Fitting a nanobody to a bacterial helix-turn-helix protein

A protein surface that mixes charged and oily side chains poses a problem for any partner. Covering a charge costs water of solvation that must be repaid, while covering a nonpolar group pays only if the shapes agree. The target here, a bacterial helix-turn-helix domain-containing protein, presented such a surface across its helices and loops.

Target sequence: MAVVNNLKEIRKERSLNQKDLAEAAGTCERTISRIERYERNPSLEMALRLSAYLGLAVEEVFSYEKP

Starting nanobody: QVQLVESGGGLVQAGGSLRLSCAASGNIRNIRWAGWYRQTPGSQRELVATINSRDNSFAGNTNYVDSVKGRFTISGDNAKNTVYLQMSSLKPEDTAVYYCNLELYDSRERKRYHYWGQGTQVTVSS

Predicted complex (target, then binder):
Amino acid sequence: MAVVNNLKEIRKERSLNQKDLAEAAGTCERTISRIERYERNPSLEMALRLSAYLGLAVEEVFSYEKP
Amino acid sequence: QVQLVESGGGLVQAGGSLRLSCAASGNIRNIRWAGWYRQTPGSQRELVATINSRDNSFAGNTNYVDSVKGRFTISGDNAKNTVYLQMSSLKPEDTAVYYCNLELYDSRERKRYHYWGQGTQVTVSS
């Protein structure tokens, strides 16, 4: 698991549901849940769509941490 | 410290219009995002509309929950540090307490701060 993210923190801070992120990324809630729990990496497109929806730069939401 | 005050709520007949205002005061810098939410008794607070912001400009993307698309418009006024929700074609199911939220970013701490208003009641009679 080399890609980490702040999705859950940002989502909770803004009182958003996983459904809101799923719709923004063109995916389902299960996929958002798995990304938040580090069970799945987002695709580049998904990371860009989520970051754009949140109005944040990609590196403010997603980053690489060397295992 | 930042404080938010909502206003513009009230009683209105179905089909009517209201404009909610959310005025921010205090040390207002670097607003990144604003949202309007609503809540009925016994339910969780739900998102209604959001607007992304850059340097308090409120010029970014807007998003709406499906039930209000085409009827509600979120906007902001940089000079007044105020976020608005223009509500048109109001329905009884829009009855709720409406809250605004602002997200400010502190670049030195690299930290997001969220502020909530006290809420304003909107009641739509049939």

Residues are numbered sequentially along each chain, without an antibody numbering scheme, and CDR1 to CDR3 are the nanobody's variable loops. All structures and binding effects were model predictions, and experiments might show otherwise.

The first design carried N52E. The binder's Asn52, in CDR2, had rested against the target's Gly55. Judged against the starting nanobody, its predicted hold on the target was far looser, and no reliable pose emerged. A longer, charged side chain may have been hard to accommodate so near the target's backbone.

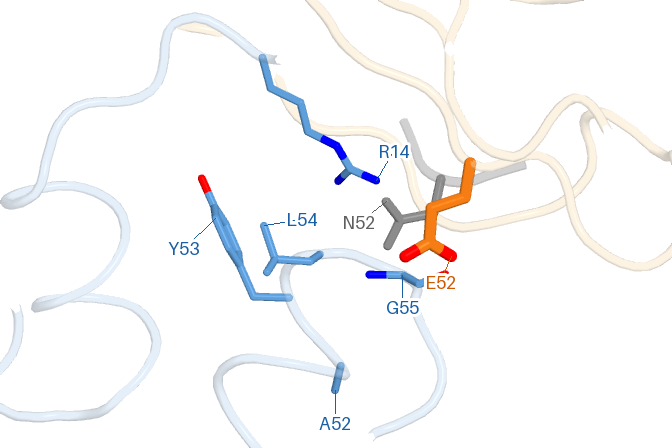
N52E beside target Arg14, Tyr53 and Gly55, with the old side chain gray, the new one orange and target residues blue. Only one of the repeated predictions is pictured each time, with dashes for its possible hydrogen bonds; some don't hold up in repeat predictions, and the text doesn't count them.

W33I replaced a CDR1 tryptophan that lay against the target's Arg14. Introducing it sharply lowered the predicted affinity and left the pose uncertain. An aromatic face can stack with arginine's flat, cationic end, which isoleucine presumably could not imitate.

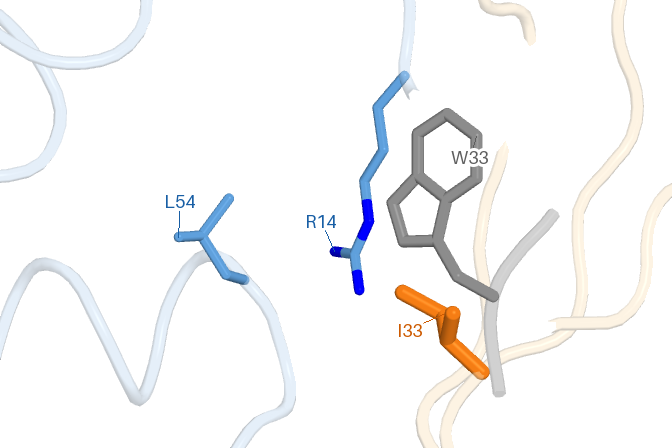
W33I with target Arg14 and Leu54.

The next design combined R32W, N52L and E103T. Arg32 in CDR1 had formed a salt bridge with the target's Glu60, and Asn52 had touched Gly55. Glu103 in CDR3 had paired with target Arg14, though near the like charge of Glu13. The set seemed to hurt modelled binding badly, and no dependable complex formed. Removing salt bridges was a plausible cause, but no mutation could be singled out.

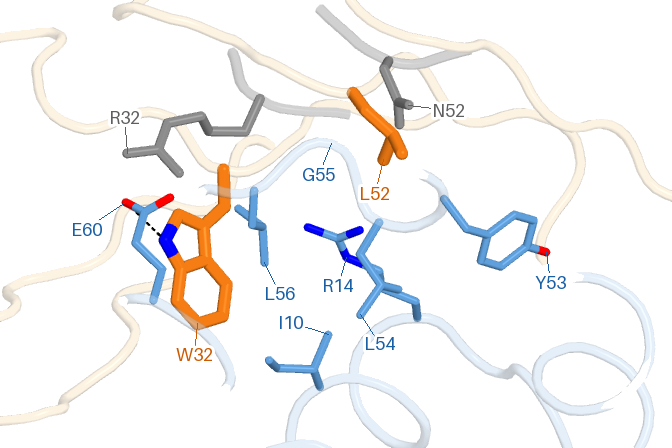
N52L and R32W with target Arg14, Gly55 and Glu60.

W33K put lysine in place of the ring that met the target's Arg14. Against the starting nanobody, the variant lost heavily on predicted affinity and could not be placed with confidence. Like isoleucine, lysine lacked an aromatic face, and its charge probably repelled the arginine as well.

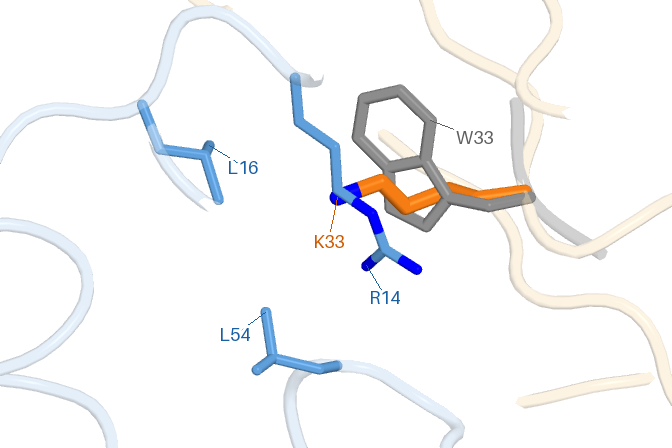
W33K with target Arg14, Leu16 and Leu54.

N52R again altered the asparagine beside the target's Gly55. The modelled hold was much looser, with no trustworthy pose. Since long side chains of either charge had fared poorly, size seemed a likelier obstacle than the sign of the charge.

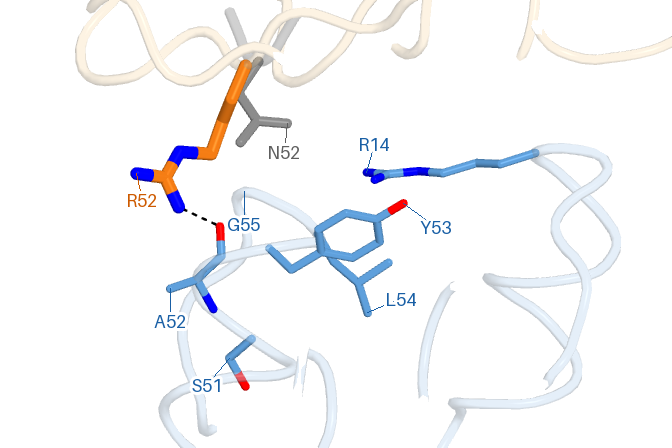
N52R with target Arg14, Tyr53 and Gly55.

R32F, R112S and H114F came together. Arg32 had paired with the target's Glu60. In CDR3, Arg112 had leaned on target Ile10 and paired with Glu13, while His114 had touched Glu13 and Arg14 and hydrogen-bonded to the Glu13 backbone. Introducing the three greatly reduced the expected affinity, and the pose was unresolved. Several polar links were removed at once, so their separate worth remained unknown.

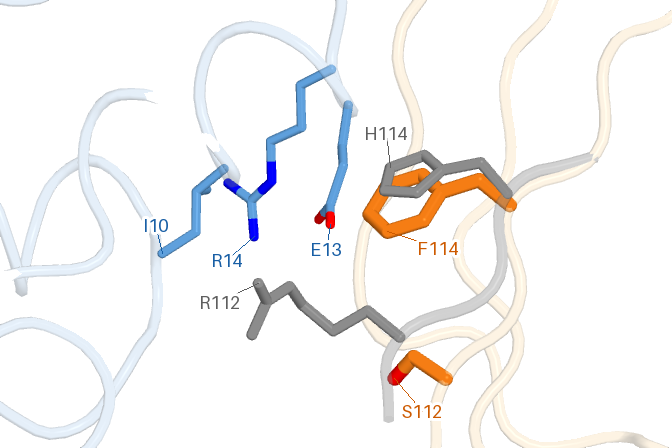
H114F and R112S with target Ile10, Glu13 and Arg14.

R112F exchanged the arginine that met the target's Ile10 and Glu13 for phenylalanine. It seemed to help predicted binding, and the variant became the best design so far. The nanobody shifted, and Phe112 settled against target Asn6, Ile10, Leu56 and Glu60. Covering the nonpolar Ile10 and Leu56 probably outweighed the lost salt bridge.

The shift reached other binder residues. Arg32 gained contact with target Leu56, Arg54 paired with Glu60, and the framework's Tyr37 moved its hydrogen bond from the Arg14 backbone to Ser15. Binder Leu47 and Asn52 lost their packing against target Leu16 and Gly55, respectively.

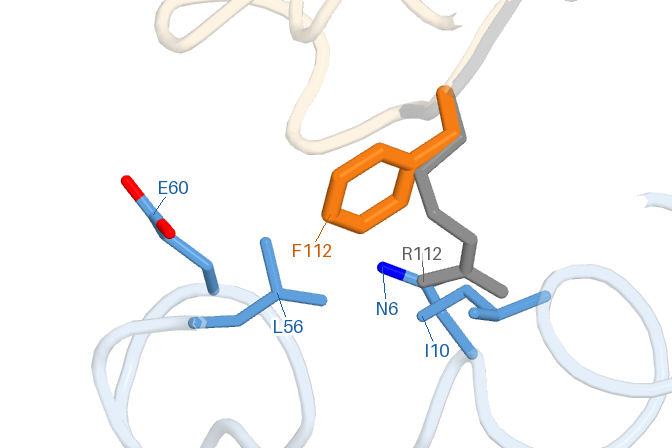
R112F with target Asn6, Ile10, Leu56 and Glu60.

On this new background, N56G removed a CDR2 side chain that had no lasting contact with the target. Against the best design so far, the variant won on predicted affinity, and the mutation was kept. Gly56 made no steady contact either, so the interface did not explain the gain. Glycine may have allowed the loop an easier backbone conformation.

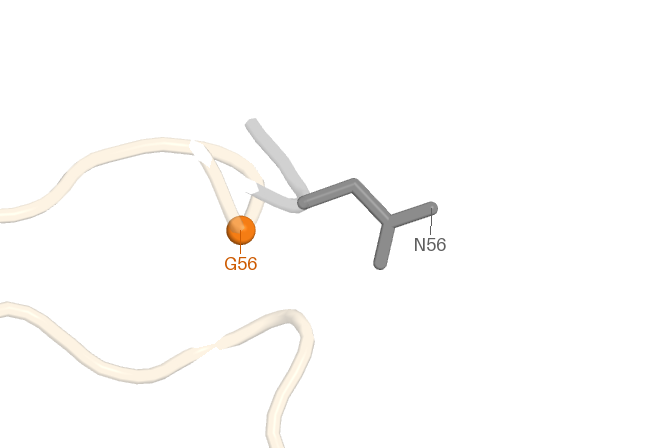
N56G, with no target residue near enough to be drawn.

N52D, N101R and R110F followed as a group. Asn52 by then only grazed the target around Gly55. In CDR3, Asn101 had brushed target Glu13, and Arg110 had hydrogen-bonded to Ser63. The computed hold was firmer, and all three were carried forward.

Asp52, similar in size to asparagine, remained marginal. Arg101 formed a salt bridge with the target's Glu13 and a hydrogen bond to its backbone. Phe110 lay between the target segments Val4 to Asn6 and Glu60 to Ser63, and binder Arg32 added packing against Glu60. Both the charge pair and the covered ring were plausible contributors, but this design could not divide the credit.

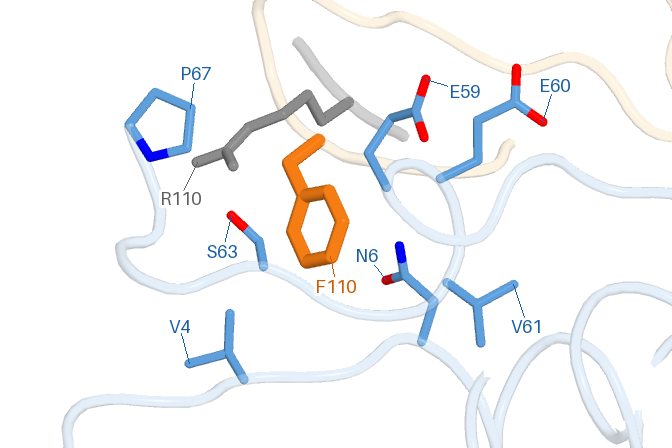
R110F with target Val4, Asn6, Glu60, Val61 and Ser63.

Another design joined R32Q, R108Y and H114Y. Arg32 had touched the target's Leu56 and paired with Glu60, Arg108 in CDR3 had made no steady contact, and His114 now rested on target Glu9 and Glu13. Introducing them lowered the predicted affinity steeply. Gln32 still touched Leu56 but offered Glu60 only a hydrogen bond, Tyr108 stayed clear, and Tyr114 kept the histidine's partners. Binder Tyr37 left Ser15 for the Glu13 backbone. The lost salt bridge was a reasonable suspect, though two positive charges had gone and neither change was isolated.

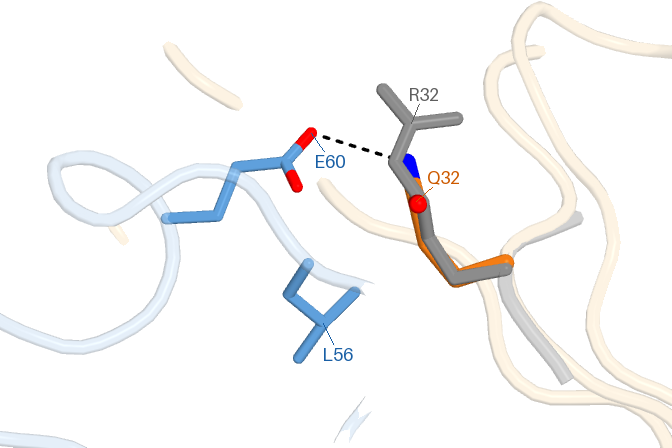
R32Q with target Leu56 and Glu60.

F112D replaced the ring lying on the target's Asn6, Ile10, Leu56 and Glu60. It appeared to harm modelled binding severely, leaving no credible pose. Aspartate would have covered little nonpolar surface while bringing a negative charge toward Glu60.

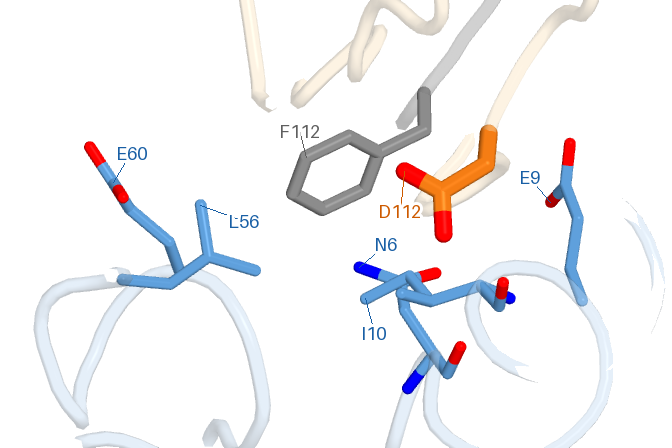
F112D with target Glu9, Ile10, Leu56 and Glu60.

F110L substituted leucine for the ring between the target's Val4 to Asn6 and Glu60 to Ser63 segments. The variant lost to the best design so far by a wide margin in predicted affinity, and its placement was uncertain. Nonpolar character alone was apparently insufficient, perhaps because a branched side chain fitted less well than a flat one.

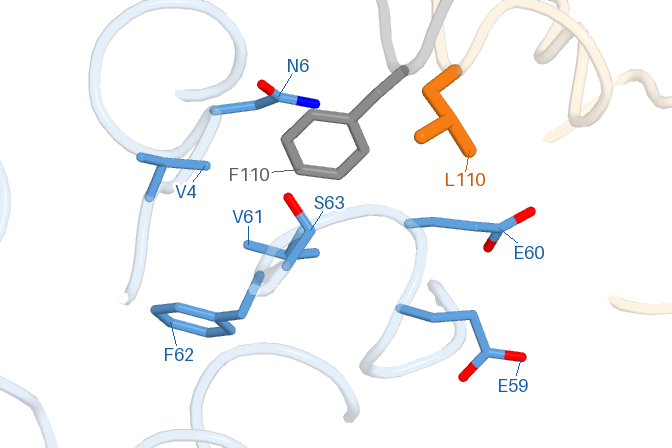
F110L with target Val4, Asn6, Val61 and Phe62.

W33F, R101D and F110Y were then combined. Trp33 had lain on the target's Arg14, Arg101 had paired with Glu13, and Phe110 had sat between the two target segments. The predicted hold was far looser, without a convincing pose. Asp101 would have set like charge against Glu13, although the smaller ring at position 33 or the added hydroxyl at 110 could also have mattered.

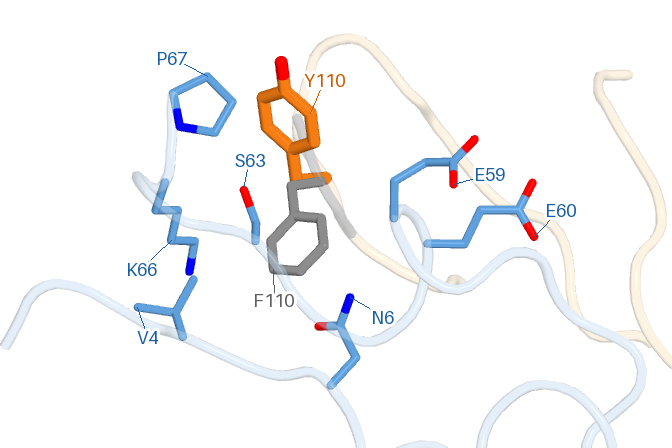
F110Y with target Val4, Asn6, Glu60 and Ser63.

F112R restored the original arginine where phenylalanine covered the target's Ile10 and Leu56. Introducing it cut the expected affinity drastically, and no pose could be trusted. With both charges now disfavored here, the nonpolar ring itself appeared to be what the site rewarded.

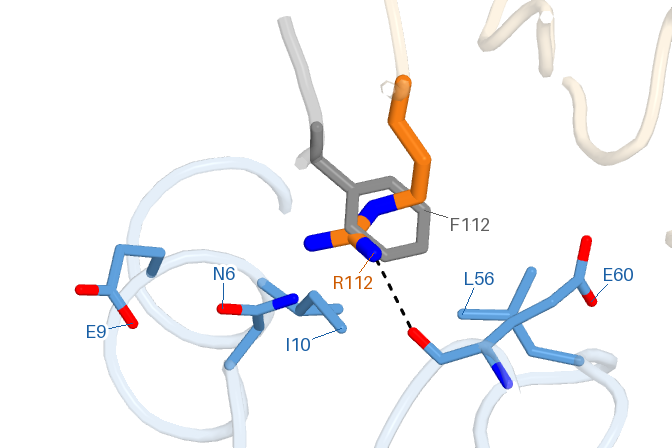
F112R with target Glu9, Ile10, Leu56 and Glu60.

Y105P, F110Y and K111R all fell within CDR3. Tyr105 had pressed against the target's Glu60, Phe110 had lain by Val4 and Val61, and Lys111 had scarcely reached Asn6. Together they seemed very damaging to predicted binding and gave no settled complex. Proline may have distorted the loop as well as removing a contact. Tyr110 had now appeared in two poor designs, but never alone.

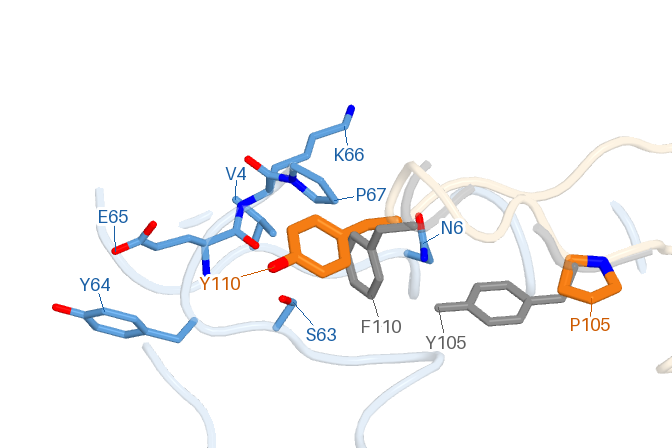
F110Y and Y105P with target Val4, Asn6, Ser63 and Tyr64.

F110W enlarged the ring between the target's Val4 to Asn6 and Glu60 to Ser63 segments. The variant roughly tied with the best design so far on predicted affinity, and phenylalanine was retained. Trp110 kept the contacts with Val4 to Asn6, Phe62 and Ser63, but traded packing on Glu60 and Val61 for hydrogen bonds to the Glu59 and Glu60 backbone. These changes presumably offset each other.

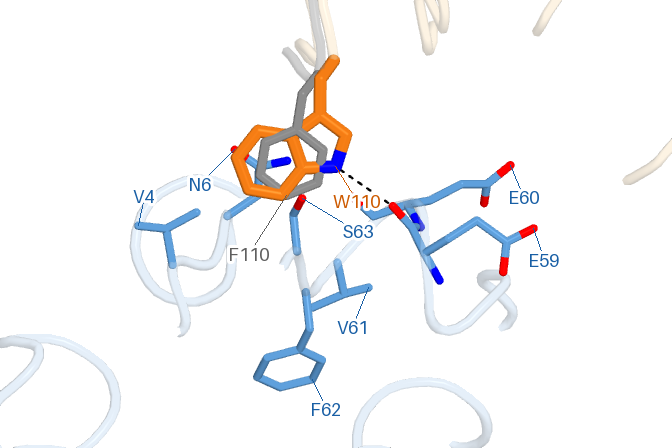
F110W with target Val4, Glu59, Glu60 and Phe62.

F110S put a small polar group in place of that same phenylalanine. The modelled hold was plainly looser. Ser110 only skimmed the target's Asn6, so lost packing was the likely cost. The contacts did not reveal why serine suffered less than leucine.

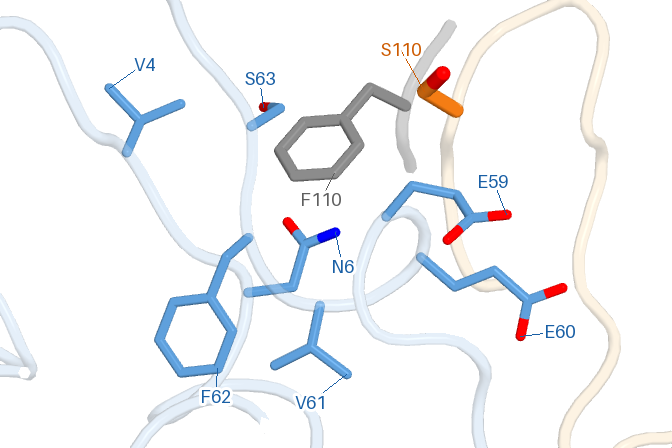
F110S with target Val4, Asn6, Val61 and Ser63.

R32L changed only the arginine that touched the target's Leu56 and paired with Glu60. Introducing it lowered the predicted affinity greatly, and the pose became unreliable. Leucine might have suited Leu56 but could not balance the carboxylate. This suggested that the salt bridge mattered, in keeping with every combination that had removed it.

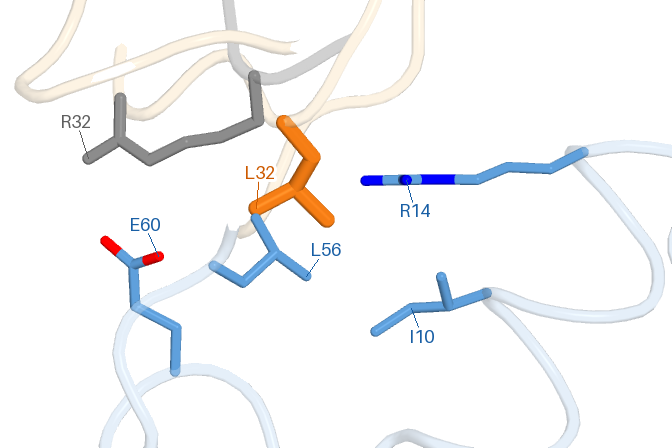
R32L with target Ile10, Leu56 and Glu60.

The best design overall therefore carried N52D, N56G, N101R, R110F and R112F. It was predicted to bind far better than the starting nanobody, with a confidently modelled interface.

Final sequence: QVQLVESGGGLVQAGGSLRLSCAASGNIRNIRWAGWYRQTPGSQRELVATIDSRDGSFAGNTNYVDSVKGRFTISGDNAKNTVYLQMSSLKPEDTAVYYCRLELYDSREFKFYHYWGQGTQVTVSS

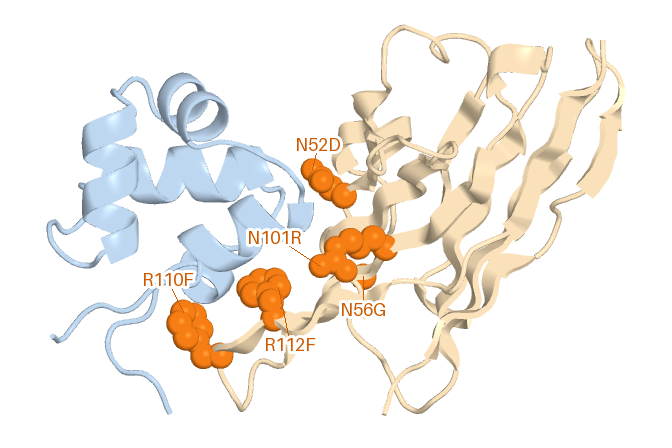
The final complex, with the target pale blue, the binder pale orange and side chains differing from the start as orange spheres.

For this target, the predictions favored aromatic rings supported by complementary charges. Binder position 112 did best with phenylalanine over the target's Ile10 and Leu56, and position 110 with phenylalanine or tryptophan between the Val4 to Asn6 and Glu60 to Ser63 segments. Tryptophan was preferred at 33, against target Arg14, and arginine at 32, against Glu60. Binder Arg101 and Glu103 paired with target Glu13 and Arg14, respectively, although neither was tested alone. Binder Tyr37, Tyr105 and His114 completed the interface, and glycine at 56 helped without steady contact.

The predictions argued against either charge at 112, leucine or serine at 110, isoleucine or lysine at 33, and loss of the positive charge at 32. Long, charged side chains at 52 were also disfavored, at least in the starting pose.